Interviewer: How does a small helical protein cover an exposed tryptophan and its greasy neighbours while also accommodating the charged side chains around them? That is the problem at this site on the Fe2+ transport system protein from Thermotogae.

The target sequence is: MVVPLSRMCEGEKGKISRLELPVEVRERLCGLGFVSGEEVELVKIAPFGDPKVFRIKGTNVTLRNDIAMWILVETSSIPLSSARPGEYVVSLINGGWGLRERMRQCSIQEGTTIRVLENSTRKIEVEVHGKILSLSRGQAFRVIIRER

The starting binder, 75 residues long, is: GVEEAKRIIDRMSESEAKRLLRKLSPRLAEFLPTMSLEEVRMFLKSFLKNHVLSSSKGPEYEEEVSRSIEEVLSQ

Folding the sequences together gives this model.
């Protein structure tokens, strides 16, 4: 699926799809390797979520979210917090033992089918094994999913 | 101007700001339901910075921003 580069997870790879930026900004980014089809990886997120360090063409490039948000990438995985309503499979729970255990207690683990019912700024409602659950946005950010 | 647009954006409701972003950046429309008001404002201000202030087509983008704001606020 195609998502803004600013919404990638740490360690996730994607392919640059397009830059929704004016030609002058696009030309500078192209010079750094941000061209359609090029693989990009999110290497590091700064402590407050911005800026982010990406690897592209073997080089680390630091971008702030106000630029990265306009770079669209094709990825197979997204955080649950970014998902539209639909059916997904959990690819990875990106957190420590405590988070993994809390998700397991909700019957959420790698391979689990999750149906997203509603995803708003207030809540993320999902159906897992026929039960409706509400997740915090912090939890959903660390649950990595892919389309079925 | 750009500074006036920023002030208007800061006063917009979440519904108004999201409608404005949809008009200016249709490719982001599918992500709007998951965006906070603060995130939407960041996108809109970034549009002003990158398109209006930093592009040779800035005047055209500024006119589009002004027209879109009027349309959103008139609803």
């Amino acid at each position: 699926m195609v998502v803004p580069l600013s919404r990638m997870c740490e360690g996730e790879k994607g392919k640059i799809s397009r830059l929704e930026l004016p030609v002058e900004v696009r030309e500078r980014l192209c010079g750094l390797g941000f061209v359609s089809g090029e693989e990009v990886e999110l290497v590091k997120i700064a402590p407050f979520g911005d800026p982010k360090v990406f690897r592209i063409k073997g080089t680390n490039v630091t971008l702030r979210n106000d630029i990265a948000m306009w770079i669209l990438v094709e990825t197979s995985s997204i955080p649950l917090s970014s998902a539209r309503p639909g059916e997904y499979v959990v690819s990875l729970i990106n957190g420590g033992w405590g988070l993994r255990e809390r998700m397991r207690q909700c019957s959420i683990q790698e391979g689990t089918t999750i149906r997203v019912l509603e995803n708003s700024t207030r809540k993320i409602e999902v159906e897992v094994h026929g039960k409706i659950l509400s997740l915090s946005r912090g939890q959903a950010f660390r649950v990595i999913i892919r389309e079925r | 101007g750009v500074e006036e647009a920023k002030r208007i954006i800061d006063r917009m409701s979440e519904s108004e700001a999201k409608r404005l972003l949809r008009k200016l950046s249709p490719r982001l429309a599918e992500f709007l339901p998951t965006m906070s008001l603060e995130e939407v404002r960041m996108f809109l201000k970034s549009f002003l910075k990158n398109h209006v202030l930093s592009s040779s087509k800035g005047p055209e983008y500024e006119e589009e921003v002004s027209r879109s704001i009027e349309e959103v606020l008139s609803q």

Designer: Every structure and binding effect here is inferred by computation, not observed. In the starting model, binder helices 3 and 4 surround the target's W70, with salt bridges farther out. Each step mutates the incumbent, the best design so far, and only an improvement is carried forward.

Interviewer: Take H51T in helix 4, where the histidine rests against the target's P22. Is it harmful or helpful to the complex?

Designer: Harmful, by prediction. The variant has no reliably modelled binding position. A flat ring stacks well on proline, and a short, branched threonine probably cannot replace it.

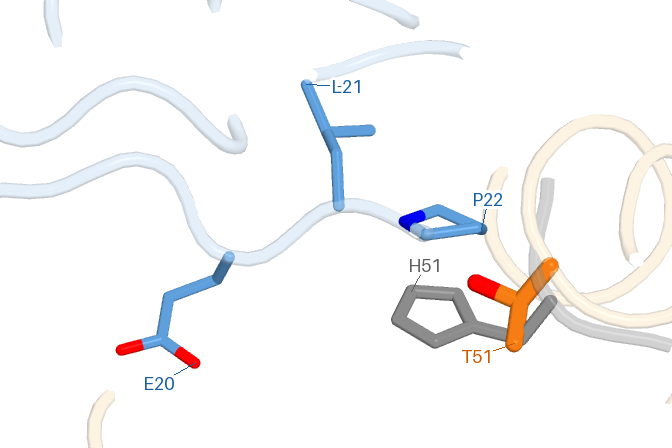
H51T is shown near target E20, L21 and P22, with the old side chain gray, the new one orange and target residues blue. These views use one predicted model apiece and draw its polar contacts as dashes; the text counts only contacts that most of the models share.

Interviewer: In helix 3, E30 forms a salt bridge with the target's R84. Could E30F cost the binder some grip?

Designer: No, the predicted grip stays as before. Phenylalanine lies against target M1 and R84, while binder R27 reaches target L72 and binder H51 hydrogen-bonds to the backbone of target E20. These gains may offset the lost charge pair.

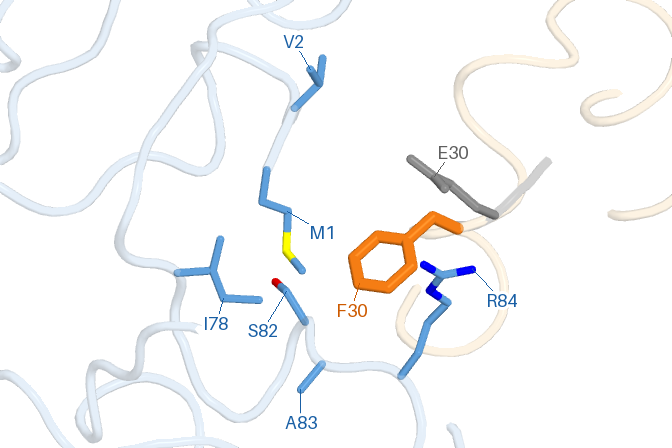
E30F is shown with target M1, V2 and R84.

Interviewer: R27, also in helix 3, pairs with the target's E20 but lies against its positively charged R18. Does R27K weaken or strengthen binding?

Designer: Neither; computed binding is steady. Lysine keeps both the salt bridge and the like-charged neighbour, so the balance seems little changed. Binder T34 also picks up target N94.

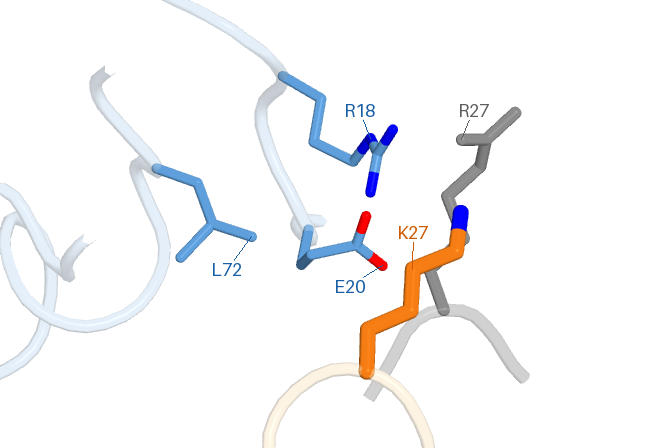
R27K is shown with target R18, E20 and L72.

Interviewer: The binder's loop residue S36 only grazes target T121. Were it to become tyrosine, how would S36Y fare against the incumbent?

Designer: It is predicted to be on par. Tyrosine meets target G95, and binder H51 gains a hydrogen bond to the backbone of target E20, but neither brings an evident benefit.

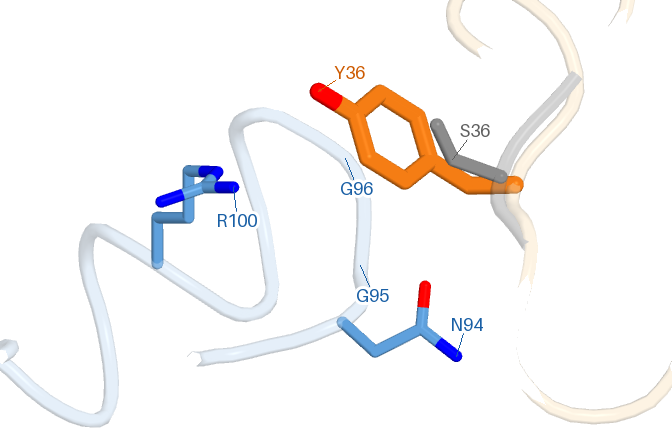
S36Y is shown near target N94, G95 and G96, with the old binder overlaid on the new pose.

Interviewer: Does S36M, replacing that same serine, improve recognition of the target?

Designer: No; modelled recognition is unaffected. Methionine finds no lasting partner. With serine, tyrosine and methionine faring alike, this position looks peripheral.

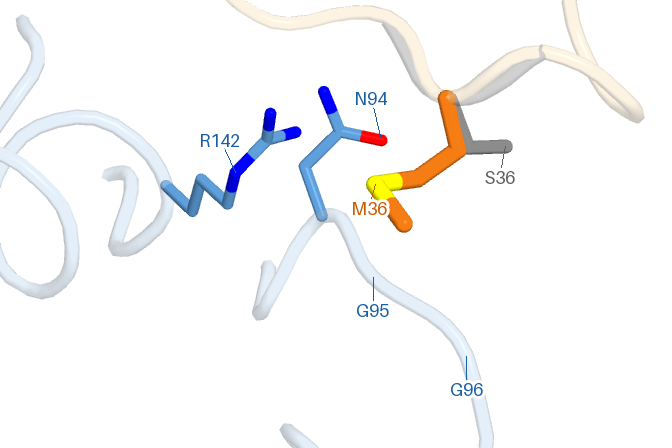
S36M is shown near target N94, G95 and R142, with the old binder overlaid on the new pose.

Interviewer: F47 in helix 4 presses against the target's W70. Is F47I harmful or helpful?

Designer: The prediction says harmful, and it offers no trustworthy arrangement of the complex. Isoleucine is still hydrophobic, so the tryptophan probably needs the reach or flat face of the phenyl ring.

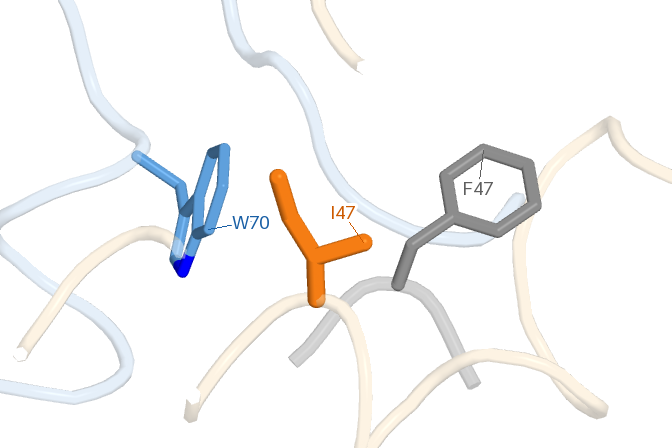
F47I is shown beside target W70.

Interviewer: M42, on the same helix, lies against target M69. Could M42F cost some grip?

Designer: Yes, the grip is expected to loosen. The binder's placement becomes uncertain, so I can only infer that a rigid ring fits poorly where a flexible methionine can bend around its partner.

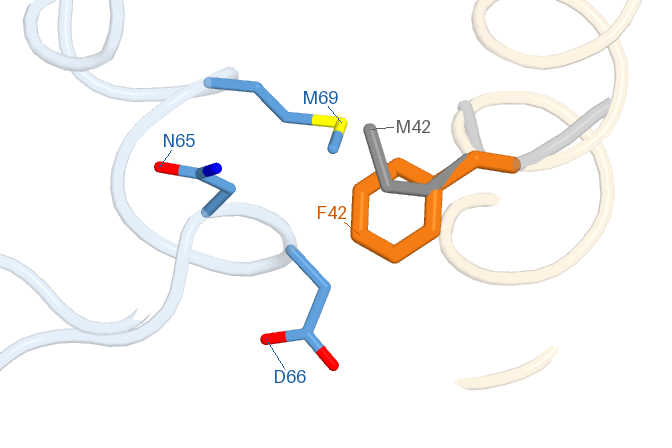
M42F is shown with target N65, D66 and M69, the variant overlaid on the earlier pose.

Interviewer: T34 in helix 3 hydrogen-bonds to target R7 and touches target N119. Does T34V weaken or strengthen binding?

Designer: Neither, as modelled. Valine makes no persistent contact, and binder N50 loses touch with target L21. The contacts don't explain why these losses cost nothing, but the hydroxyl appears dispensable in this design.

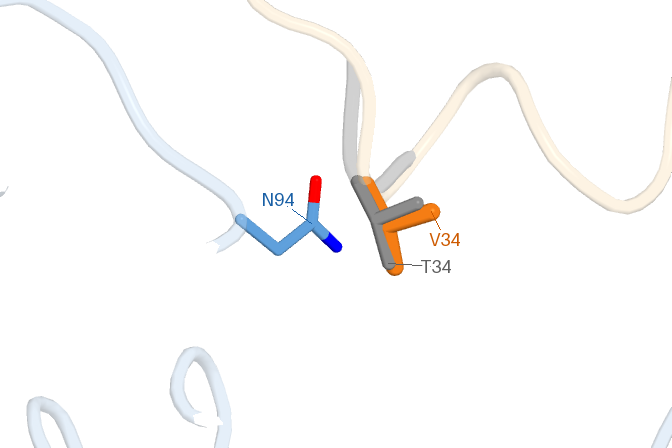
T34V is shown near target N94, with the old binder overlaid on the new pose.

Interviewer: E14 in helix 2 has no stable contact with the target. How would a binder carrying E14D fare?

Designer: Likely level with the incumbent, by prediction. Aspartate keeps the charge on a shorter side chain and likewise finds no partner.

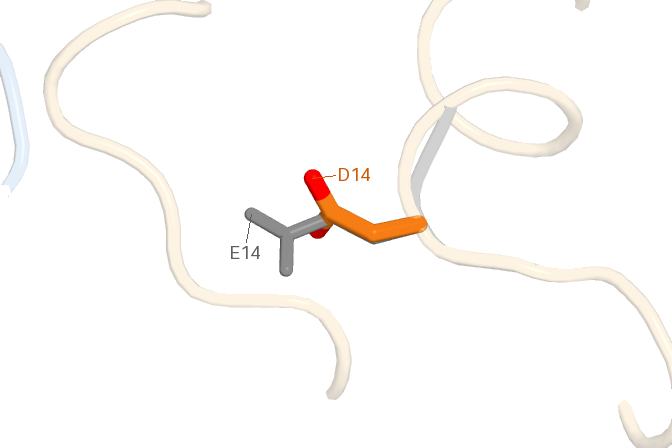
E14D is shown with the old binder overlaid on the new pose and no target residue close enough to draw.

Interviewer: Does removing the charge of that unpaired glutamate, with E14Q, improve recognition?

Designer: No; predicted recognition is unchanged. Glutamine doesn't engage the target either, which suggests that neither length nor charge matters much here.

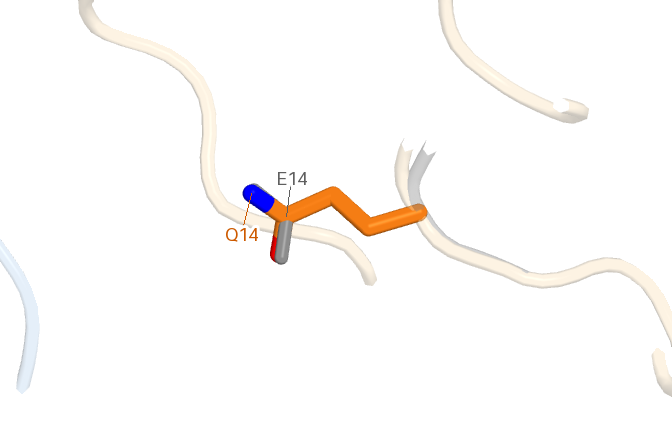
E14Q is shown with the old binder overlaid on the new pose and no target residue in drawing range.

Interviewer: The next step combines M35W, F43W and H51R. The loop residue M35 skims target R7 and T121, F43 in helix 4 covers target M69 and W70, and H51 meets target P22. Is the combination harmful or helpful?

Designer: Harmful in the model, with no dependable docking arrangement. The tryptophans may be too bulky, or arginine may suit the proline poorly. No single mutation can take the blame.

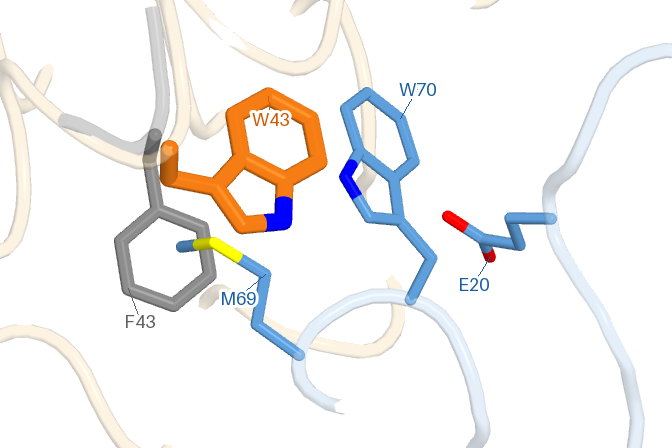
F43W is shown with target E20, M69 and W70.

Interviewer: Now E16Q, N50Q and E62Y. E16 in helix 2 and E62 in helix 5 have no regular partners, while N50 in helix 4 touches target L21 and hydrogen-bonds to the backbone of target D66. Could these cost some grip?

Designer: No, the computed grip holds. Q50 keeps the L21 contact without the hydrogen bond, and the other two remain unengaged, so that bond seems expendable. The starting design is still the incumbent.

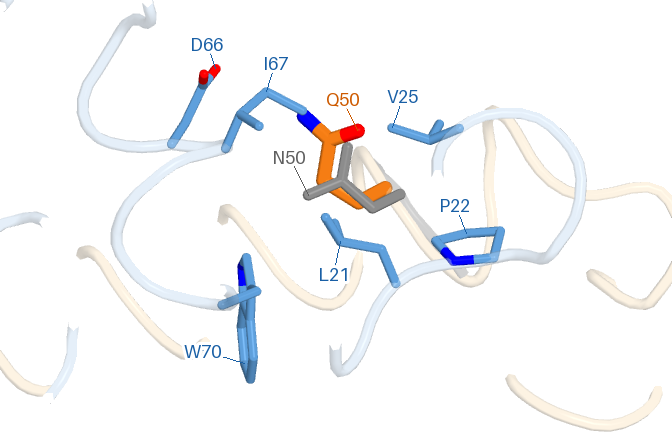
N50Q is shown with target L21, P22, V25 and D66.

Interviewer: Consider L28M, F43V and S54I. L28 in helix 3 lies against target W70, F43 against target M69 and W70, and S54 in helix 4 just brushes target E24. Do they weaken or strengthen binding?

Designer: They strengthen predicted binding by a wide margin, and all three pass into the new incumbent. M28 still meets W70, V43 still meets M69 and W70, and I54 lightly touches target V25. The partners hardly change, so the contacts don't explain the size of the gain. The side chains may fit better around the tryptophan, but the credit belongs to the set.

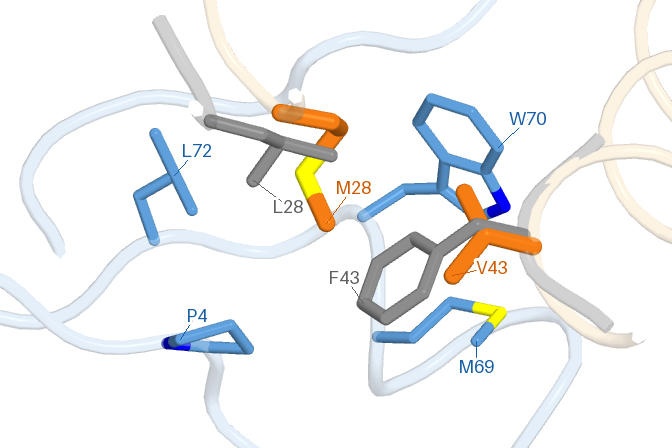
L28M and F43V are shown with target P4, M69, W70 and L72.

Interviewer: In this incumbent, T34 hydrogen-bonds to target R7 through both backbone and side chain. How would T34F fare?

Designer: Far worse, the prediction says. Phenylalanine settles against target S82, its backbone bonds to target R137 instead of R7, and binder S25 loses contact with target W70. Since valine is tolerated in the starting design, bulk that shifts the binder is a likelier cause than the missing hydroxyl.

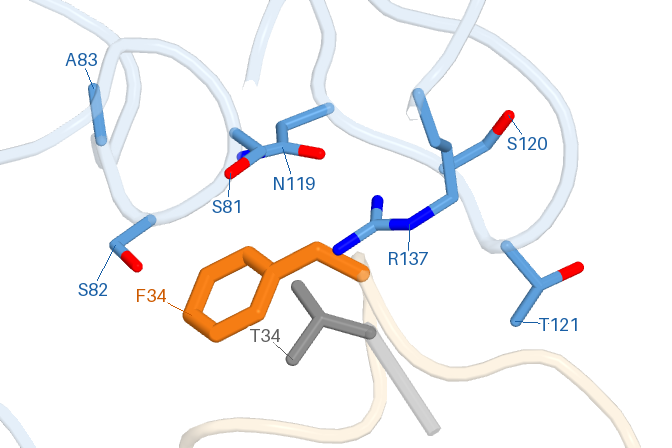
T34F is shown with target S82, N119 and R137.

Interviewer: S55, in a binder loop, sits against target P22 and hydrogen-bonds to target E24. Does S55Q improve recognition?

Designer: No, modelled recognition worsens sharply, and no convincing bound arrangement emerges. Serine makes hydrogen bonds close to its own backbone, and the longer glutamine may not fit so tight a space.

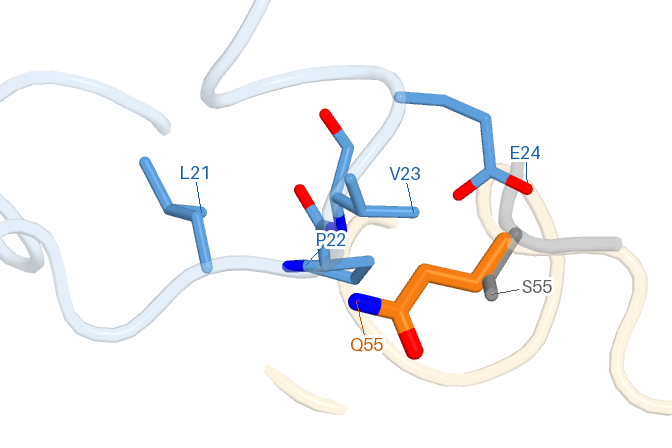
S55Q is shown with target P22, V23 and E24, the variant overlaid on the earlier pose.

Interviewer: Back to H51, still resting on target P22. Is H51Y harmful or helpful?

Designer: Neither; it is predicted to be roughly neutral, so histidine stays. Tyrosine contacts target L21 and P22 and bonds to the backbone of target E20, while binder S55 loses its bond to target E24. Set beside the threonine result, this suggests that a ring is what suits the position.

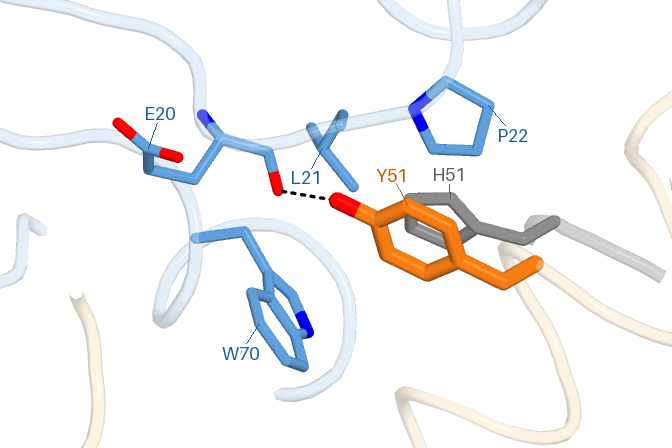
H51Y is shown with target E20, L21 and P22.

Interviewer: Next come R27Y, S46Y and K49R. R27 touches target E20 and L72. In helix 4, S46 nestles against target D66 and W70, hydrogen-bonding to the backbone of one and the side chain of the other, and K49 forms a salt bridge with D66. Could these cost some grip?

Designer: Yes, the predicted grip loosens greatly, and the binder cannot be placed with confidence. I suspect tyrosine is too large for the space serine occupies, but the other mutations could contribute.

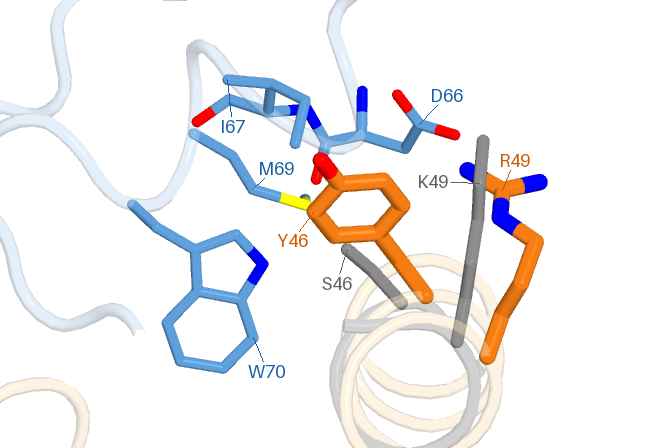
S46Y and K49R are shown with target D66, M69 and W70, the variant overlaid on the earlier pose.

Interviewer: What about S25Q, R27G and M28L? The loop residue S25 and nearby M28 both touch target W70, and R27 lies along target E20 and L72. Does this set weaken or strengthen binding?

Designer: It weakens computed binding severely, leaving no reliable picture of the interface. Glycine removes a side chain and tends to destabilize helices, glutamine may crowd the tryptophan, and leucine undoes part of the earlier successful set. Because they come together, this does not isolate the value of M28.

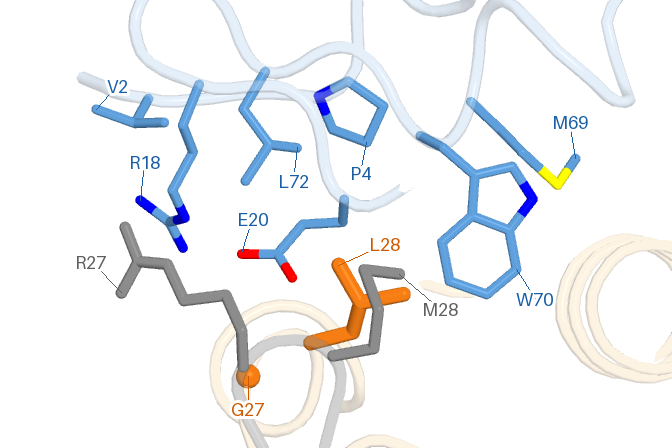
M28L and R27G are shown with target R18, E20, W70 and L72.

Interviewer: V43 contacts target M69 and W70. Were the binder to carry V43M, how would it fare against the incumbent?

Designer: Better, by prediction, and it becomes the incumbent. Methionine keeps both partners. Binder M28 now also reaches target E20 and L72, and binder M42 reaches target N65, although binder N50 loses its bond to the backbone of target D66. A flexible, unbranched chain plausibly fills this space more fully than valine without the rigid bulk of a ring.

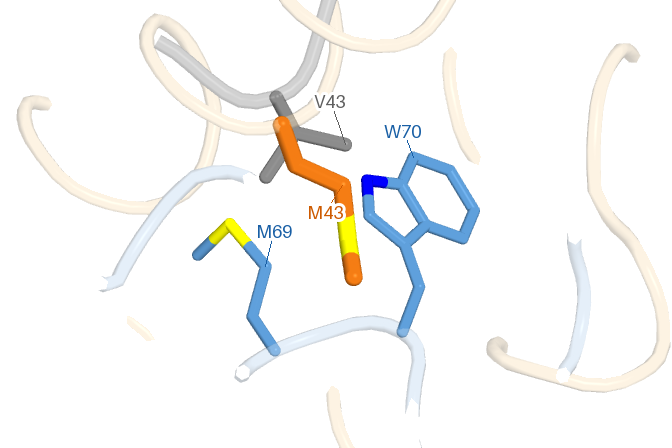
V43M is shown with target M69 and W70.

Interviewer: Which design comes out best overall?

Designer: That one. Relative to the start it carries L28M, F43M and S54I, and it is predicted to bind far better, with a confidently modelled interface.

Its sequence is: GVEEAKRIIDRMSESEAKRLLRKLSPRMAEFLPTMSLEEVRMMLKSFLKNHVLISSKGPEYEEEVSRSIEEVLSQ

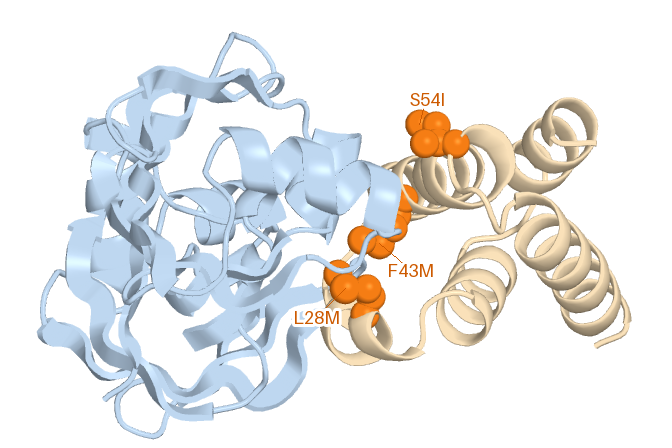
The final complex is shown with the target pale blue, the binder pale orange and side chains that differ from the start as orange spheres.

Interviewer: So what does this target want from a binder?

Designer: The predictions favor a close, adaptable hydrophobic fit around target M69 and W70. That means methionines at binder positions 28, 42 and 43, phenylalanine at 47, and small serines at 25 and 46. Single mutations support M42, M43 and F47, whereas S25, M28, S46 and I54 are judged only in combinations.

Near target P22 and E24, they favor a ring at binder position 51 and a small polar residue at 55, with binder S56 also bonding to E24. Position 34 appears to need a compact side chain. Binder F31 covers target V2, V3 and P4, and binder E39 pairs with target R7, though no step tests either.

The predictions argue against aromatic bulk at 34 or 42, a longer side chain at 55, and trading the rings at 47 or 51 for short, branched residues. Changes around the rim, at 14, 30 and 36, make little computed difference.